Tuning a minibinder against the small subunit of exodeoxyribonuclease 7

A tyrosine stands out on this helical binding site, beside a nonpolar stretch with a pair of phenylalanines and a border of lysines and glutamates. The target is the exodeoxyribonuclease 7 small subunit from a Thermotogota bacterium, and the binder is an 89-residue minibinder. All structures and outcomes here were computed, and none was measured in an assay.

Target sequence: MKKKKITEALRELEEIISQLETSQISVEDAFELFKRGVTLYKDVQNTLKNLEVAVRDVYAELREEDVENDQS

Starting binder: SAEEARELEEILREALELLEEIDVSSVDSRIGRLLLRLLAWFVSQMPELRRYLREHGGDDESEERAERYRRLFRRAERIYRRARRAARR

Co-folded model of the target and the binder:
């Protein structure tokens, strides 16, 4: 999931949460939205975690070349 | 209906398993607040959810079903408390 899809997923998650907090809907519909929200959150977290690993690998390479003492 | 209750229980079980794998300490405060709001809503609905599952659950193995519900709700409470403590840091 790319950054653009992460933003869309977070927007949908915010909308789901707001709907749960303010709307009067059936128990079944509410918990289907809840599961959707948890799924979206997990997808976002997994995507960010994978991106964080990739970024750390790049920073590790740059850091070896740039500096040994400045970044503690 | 009993079918809807079983489906709802499975939805909750899957969601809680996913939530237990989430590292609440590694999520920044903005995204973490979304999770906390979602969990706060869930906890607020637990009494109604328990009643719904008992009223619409099947009669098959009712003691085992009750124990599954009890475990499910305890897991939900633990996850919420962990997320709430992490968000206050």
């Amino acid at each position: 999931m790319k950054k653009k899809k992460i933003t869309e997923a977070l927007r949908e998650l915010e909308e789901i949460i707001s709907q749960l907090e303010t709307s009067q809907i059936s128990v079944e519909d509410a918990f289907e939205l809840f599961k959707r929200g948890v799924t979206l959150y997990k997808d976002v977290q997994n995507t960010l975690k994978n991106l964080e690993v990739a970024v750390r690998d790049v920073y590790a390479e740059l850091r070896e070349e740039d500096v040994e003492n400045d970044q503690s | 209906s009993a079918e809807e209750a079983r489906e709802l229980e499975e939805i909750l079980r899957e969601a809680l398993e996913l939530l237990e794998e989430i590292d609440v300490s590694s999520v920044d405060s903005r995204i973490g607040r979304l999770l906390l709001r979602l969990l706060a809503w869930f906890v607020s609905q637990m009494p109604e959810l328990r009643r719904y599952l008992r009223e619409h659950g099947g009669d098959d193995e009712s003691e085992e079903r009750a124990e599954r519900y009890r475990r499910l709700f305890r897991r939900a409470e633990r996850i919420y408390r962990r997320a709430r403590r992490a968000a206050r840091r």

The starting binder met the target with its first two helices and the loop between them. Each candidate was built on, and compared with, the best design so far, called the parent. Edited residues always belong to the binder.

1. The first candidate combined Ile11 to Tyr with Leu18 to Trp, both in the first helix. Ile11 had rested against the target's Glu32 and Lys35, and Leu18 against its Val38 and Lys42. The modelled interaction got weaker. Each aromatic side chain kept only its lysine contact, and binder Asp23 lost a backbone hydrogen bond to target Gln45. The rings may have been too bulky for the helix to seat properly, though neither edit can be blamed individually.

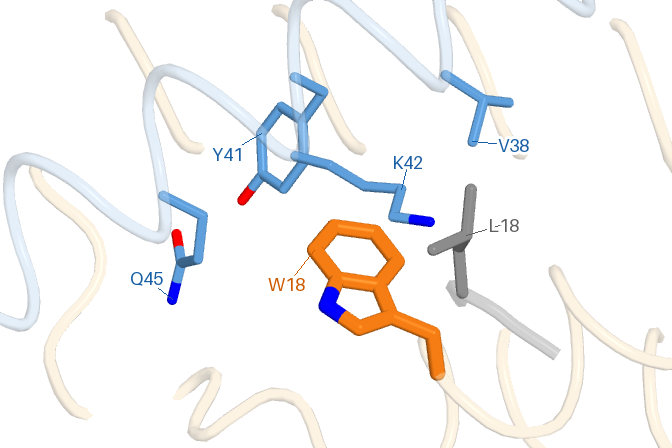
Leu18 to Trp near target Val38, Tyr41, Lys42 and Gln45, with the old side chain gray, the new one orange and target residues blue. These views use one predicted model apiece and draw its polar contacts as dashes; a bond that most other predictions lack is treated as absent in the text.

2. Asp28 to Pro changed a loop residue that had no lasting contact with the target. Predicted binding was essentially unchanged, and the parent stayed. Proline made no steady contact either. It restricts the backbone, but this loop apparently accepted that without benefit.

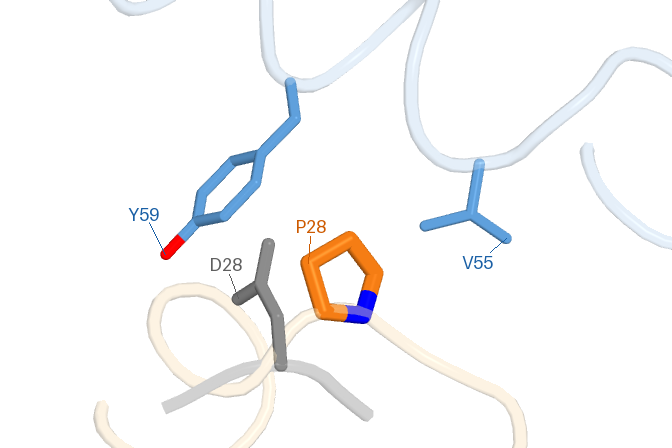
Asp28 to Pro, shown with target Val55 and Tyr59.

3. Phe42 to Leu replaced a ring in the second helix that had lain against the target's Phe31 and Phe34. This was a predicted gain, and the candidate became the parent. Leucine touched the same phenylalanines, so the contacts alone did not explain it. A somewhat smaller, more flexible side chain may have fitted those rings more comfortably while keeping them covered.

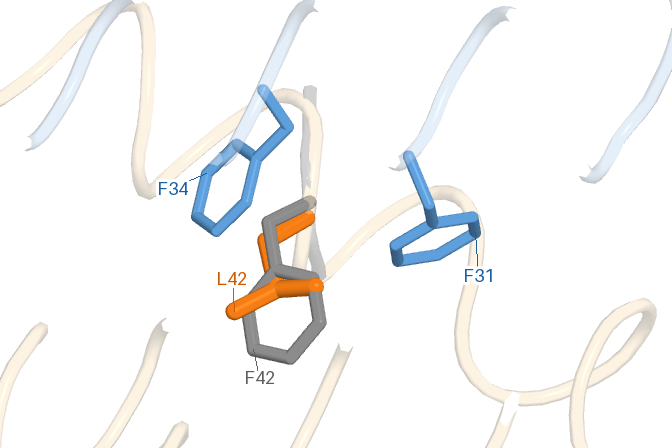
Phe42 to Leu beside target Phe31 and Phe34.

4. Ile31 to Asp put a charge early in the second helix, where isoleucine had nestled against target Leu10 and Tyr41. The edit was computed to be unfavorable. Aspartate still reached both, while binder Leu19 lost touch with target Phe34. A carboxylate gives up water when buried, and these uncharged neighbors probably offered little in return.

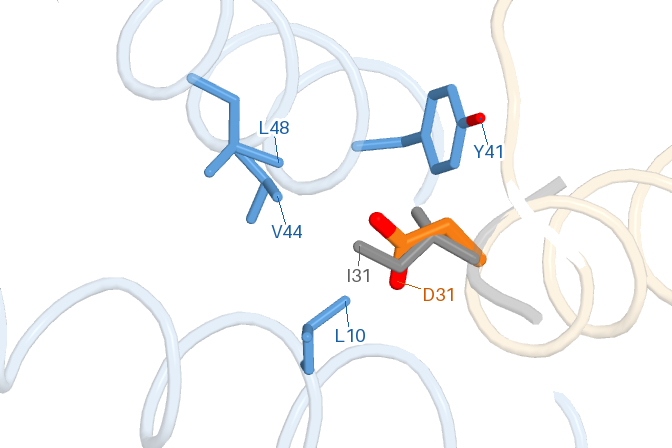
Ile31 to Asp among target Leu10, Tyr41, Val44 and Leu48.

5. Ile11 to Thr was paired with Ser26 to Ala. In this parent Ile11 touched target Phe31, Glu32 and Lys35, while Ser26, in the loop, only grazed target Lys49. The candidate was level with the parent by the score and was not adopted. Thr11 kept Phe31 and Lys35, and Ala26 had no regular partner. Threonine branches like isoleucine, which may have preserved enough of the fit.

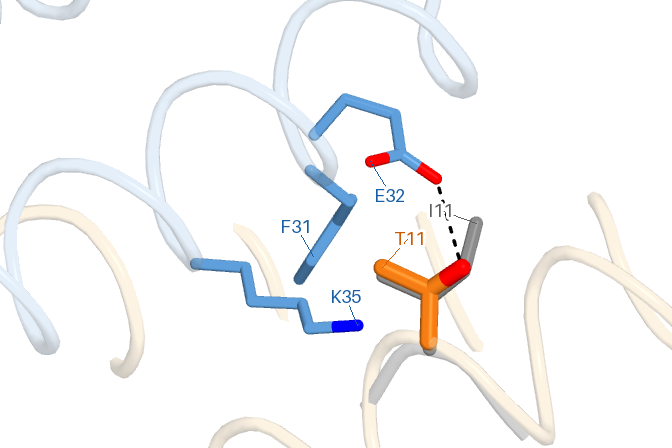
Ile11 to Thr with target Phe31, Glu32 and Lys35.

6. Next came Asp23 to Glu with Ile31 to Glu. In the loop, Asp23 had a backbone hydrogen bond to target Gln45 and a salt bridge to target Lys49; Ile31 lay on target Leu10 and Tyr41. The result was a predicted loss. Glu23 merely brushed Gln45 and lacked the salt bridge, while Glu31 met target Tyr41 and Leu48. Binder Arg30 picked up a salt bridge to target Glu14, but first-helix contacts slipped. Both the disturbed loop and another acid in nonpolar surroundings were plausible costs.

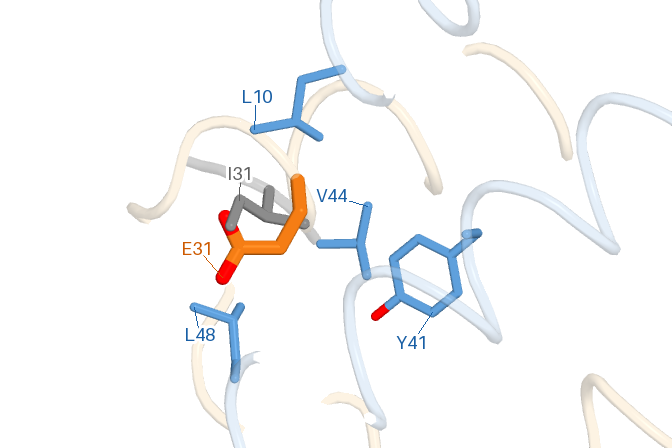
Ile31 to Glu among target Leu10, Tyr41, Val44 and Leu48.

7. This candidate carried Leu18 to Trp and Leu34 to Ile. Leu18 had only light contact with target Lys35, Val38, Thr39 and Lys42, and Leu34, in the second helix, sat on target Leu13 and Ile17. The modelled interaction got much weaker. Trp18 leaned on Lys42 alone, Ile34 kept its partners and added target Glu14, and binder Leu8 and Ile11 shed contacts. Tryptophan may have displaced the first helix, but isoleucine, which suits helices less well than leucine, could also have contributed.

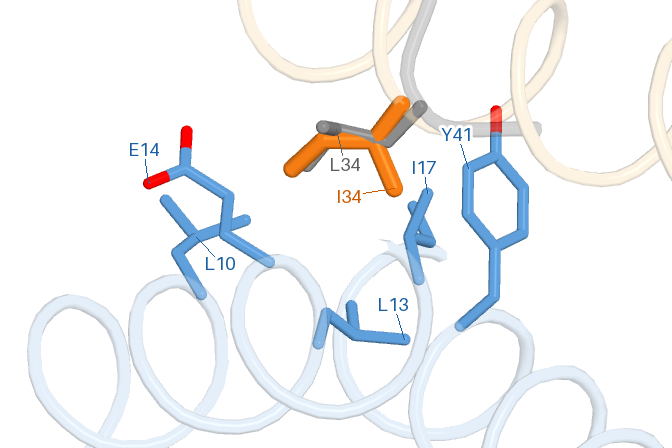
Leu34 to Ile near target Leu10, Leu13, Glu14, Ile17 and Tyr41.

8. Leu12 to Val and Leu18 to Thr shortened two first-helix side chains. Leu12 had just skimmed target Phe31, and Leu18 had skimmed target Lys35, Val38, Thr39 and Lys42. The candidate was expected to be a stronger binder, and both edits passed into the new parent. Val12 settled onto Phe31 and Thr18 onto Val38 and Lys42. Elsewhere, binder Glu48 took up contact with target Val27 as binder Leu8 left it, and binder Leu42 came off Phe31. Shorter side chains may have let the helix sit more snugly, although the credit belongs to the pair.

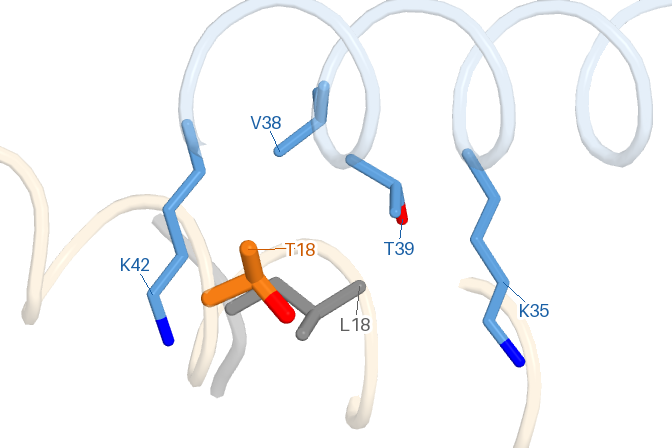
Leu18 to Thr facing target Lys35, Val38, Thr39 and Lys42.

9. Leu34 to Arg altered a residue that now contacted target Leu13, Glu14 and Ile17. By the score, it was inferior to the parent. Arginine stayed against Leu13 and Ile17 and formed a salt bridge with Glu14, as did binder Arg37. Exposed salt bridges often yield little, and these probably could not repay the loss of leucine's compact nonpolar fit.

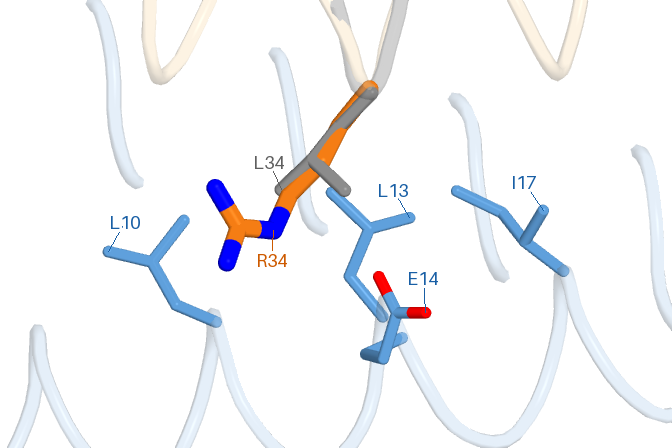
Leu34 to Arg beside target Leu10, Leu13, Glu14 and Ile17.

10. Leu34 to Arg was then combined with His56 to Glu. The leucine had covered target Leu13, Glu14 and Ile17, whereas His56, further along the second helix, had no consistent target contact. A large predicted loss followed. The binder could not be placed with confidence, so no new contacts could be read. Since arginine alone had cost less, Glu56 seemed to add to the damage, for reasons that remained unclear.

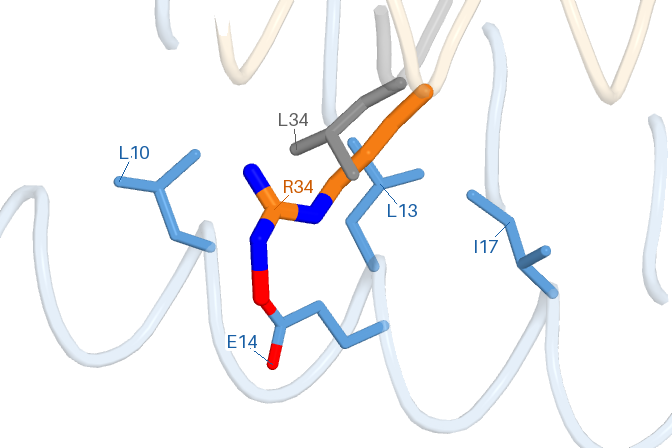
Leu34 to Arg, drawn with target Leu10, Leu13, Glu14 and Ile17.

11. Ile31 to Asp was tried on the current parent, in which the isoleucine contacted only target Tyr41. The candidate was expected to bind more weakly. Aspartate left Tyr41 for target Leu10. Binder Leu8 and Leu38 gained contacts, while binder Glu48 lost target Val27. As before, a charge in nonpolar surroundings was the likely problem.

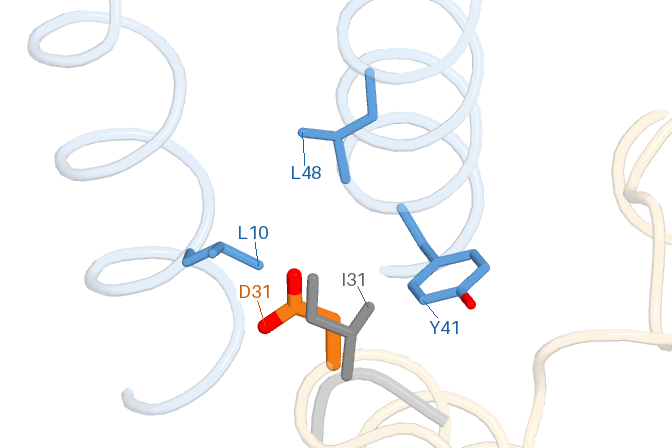
Ile31 to Asp with target Leu10, Tyr41 and Leu48.

12. Leu35 to Val trimmed another second-helix residue resting on target Tyr41. This was computed to be unfavorable. Valine still touched the tyrosine, but the first helix's contacts shifted, and binder Glu14 lost its salt bridge to target Lys35. The shorter, branched side chain may have changed how both helices sat around the ring.

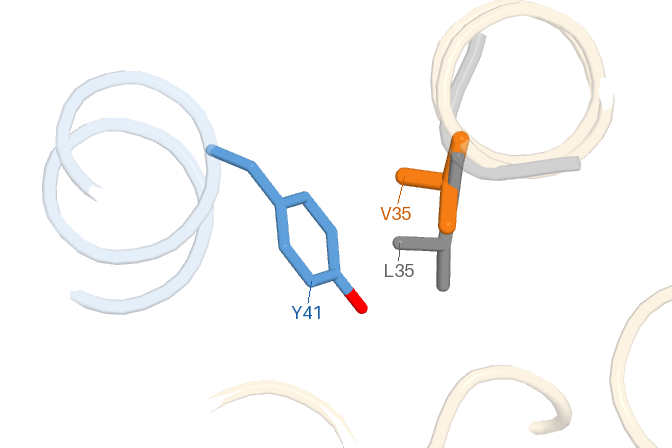
Leu35 to Val against target Tyr41.

13. Leu8 to His changed a residue early in the first helix that lay against target Phe31. The predicted loss was large. Histidine remained on Phe31, but binder Ile11 lost contact with target Glu32, and binder Glu14 and Ala15 lost packing against target Lys35. A polar, rigid ring was probably a poor substitute for leucine on this nonpolar surface.

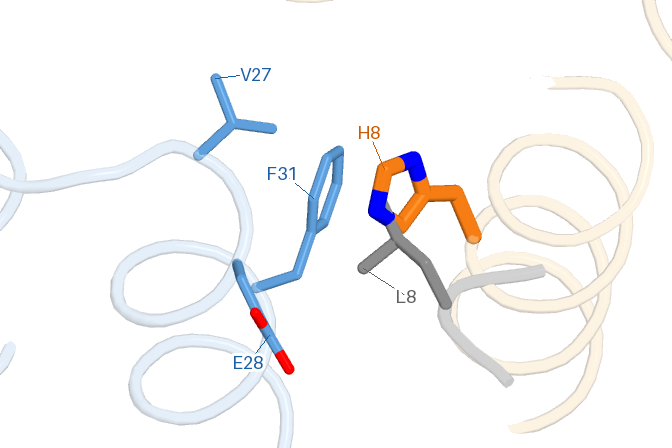
Leu8 to His near target Val27, Glu28 and Phe31.

14. Ile11 to Thr and Ile31 to Asp were made together. Ile11 had touched target Phe31, Glu32 and Lys35, and Ile31 target Tyr41. The modelled interaction weakened. Thr11 kept all those partners and added a hydrogen bond to Glu32, while Asp31 again traded Tyr41 for target Leu10. The result resembled that of Asp31 alone, suggesting that the new hydrogen bond did not offset the acid.

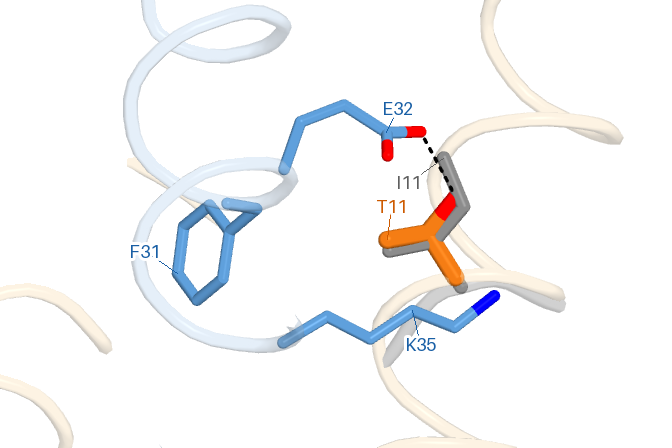
Ile11 to Thr beside target Phe31, Glu32 and Lys35.

15. Ile31 to Asp was also paired with Tyr52 to Phe. Ile31 had rested on target Tyr41; Tyr52, in the second helix, had lain against target Val27 and Glu28 and hydrogen-bonded to the latter. This candidate scored as inferior. Asp31 moved to target Leu10, and Phe52 held no stable target contact. Aspartate had been unfavorable by itself, so the loss could not be pinned on the missing hydroxyl.

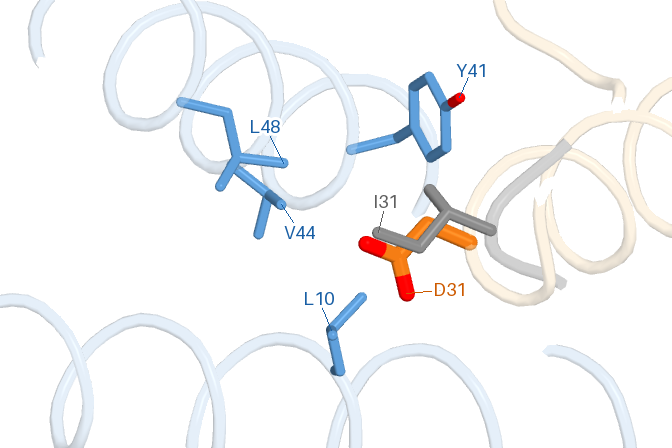
Ile31 to Asp surrounded by target Leu10, Tyr41, Val44 and Leu48.

16. Tyr52 to Phe, on its own, removed the hydroxyl from the ring that touched target Val27 and hydrogen-bonded to target Glu28. The modelled interaction held about steady, and the parent was retained. Phenylalanine lay against both residues without the hydrogen bond, and binder Gln45 gained contact with target Phe31. That hydrogen bond therefore seemed dispensable.

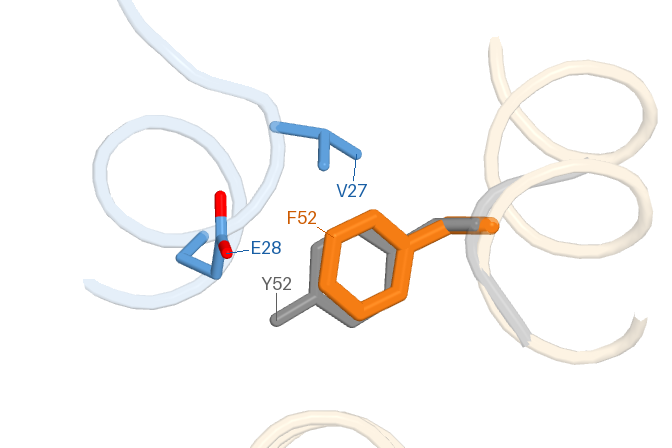
Tyr52 to Phe next to target Val27 and Glu28.

17. Leu8 to Ala and Leu42 to Val shrank the side chains that touched target Phe31 and Phe34, respectively. The pair was computed to be unfavorable. Ala8 no longer reached the target reliably, while Val42 stayed on Phe34. Lost cover over Phe31 was a likely cause, but valine may also have been too small, and neither edit was tested alone.

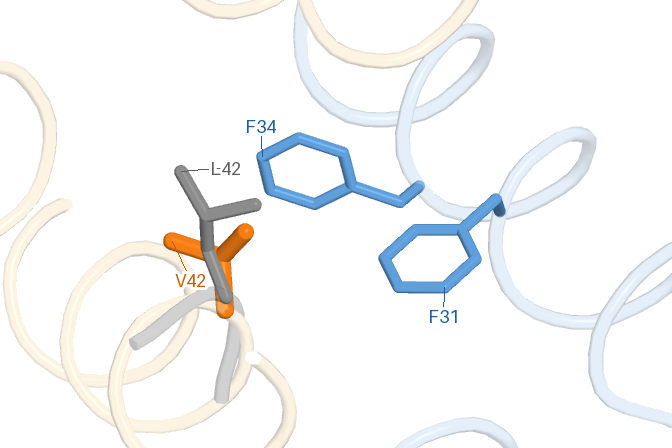
Leu42 to Val with target Phe31 and Phe34.

The best design overall was candidate 8, carrying Leu12 to Val, Leu18 to Thr and Phe42 to Leu. It was expected to be a much stronger binder than the starting design, and its interface was predicted with confidence.

Final binder: SAEEARELEEIVREALETLEEIDVSSVDSRIGRLLLRLLAWLVSQMPELRRYLREHGGDDESEERAERYRRLFRRAERIYRRARRAARR

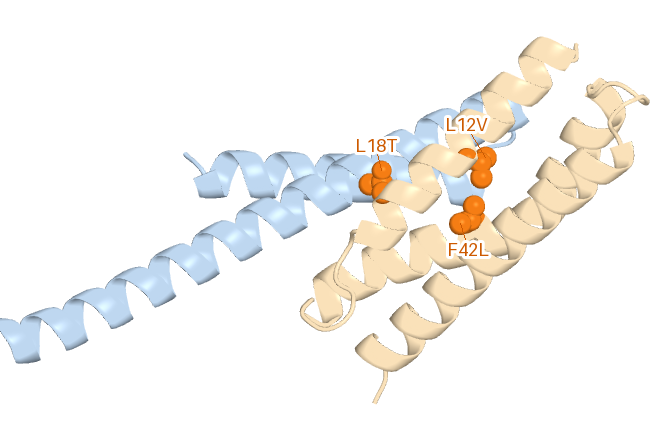
The whole final complex, with the target pale blue, the binder pale orange and the side chains that differ from the start as orange spheres.

For this target, the predictions favored medium-sized nonpolar side chains over its hydrophobic surface. Binder Leu8 and Val12 covered target Phe31, and binder Leu42 met target Phe34, where leucine did better than phenylalanine. Binder Ile31 and Leu35 rested on target Tyr41, and binder Leu34 on target Leu13 and Ile17. At binder position 18, facing target Val38 and Lys42, a compact threonine was favored when introduced with Val12.

Other binder residues carried contacts but were never edited, so their preferences remained untested. Trp41 lay among target Leu20, Ala30, Phe31 and Phe34 and hydrogen-bonded to the Leu20 backbone, with Leu19 and Leu38 also on Phe34. Glu14, Glu21 and Arg37 formed salt bridges with target Lys35, Lys42 and Glu21, respectively. Binder Asp23, changed only in a losing pair, paired with target Lys49. The models tolerated Pro28, Phe52 and Thr11 with Ala26 in the binder.

The predictions argued against acids at binder position 31, arginine at 34, histidine at 8 and valine at 35. Combinations that put tryptophan at 18, or shrank 8 and 42 together, also fared poorly. Overall, they favored a close nonpolar fit over added bulk, or over a new salt bridge bought with a hydrophobic side chain.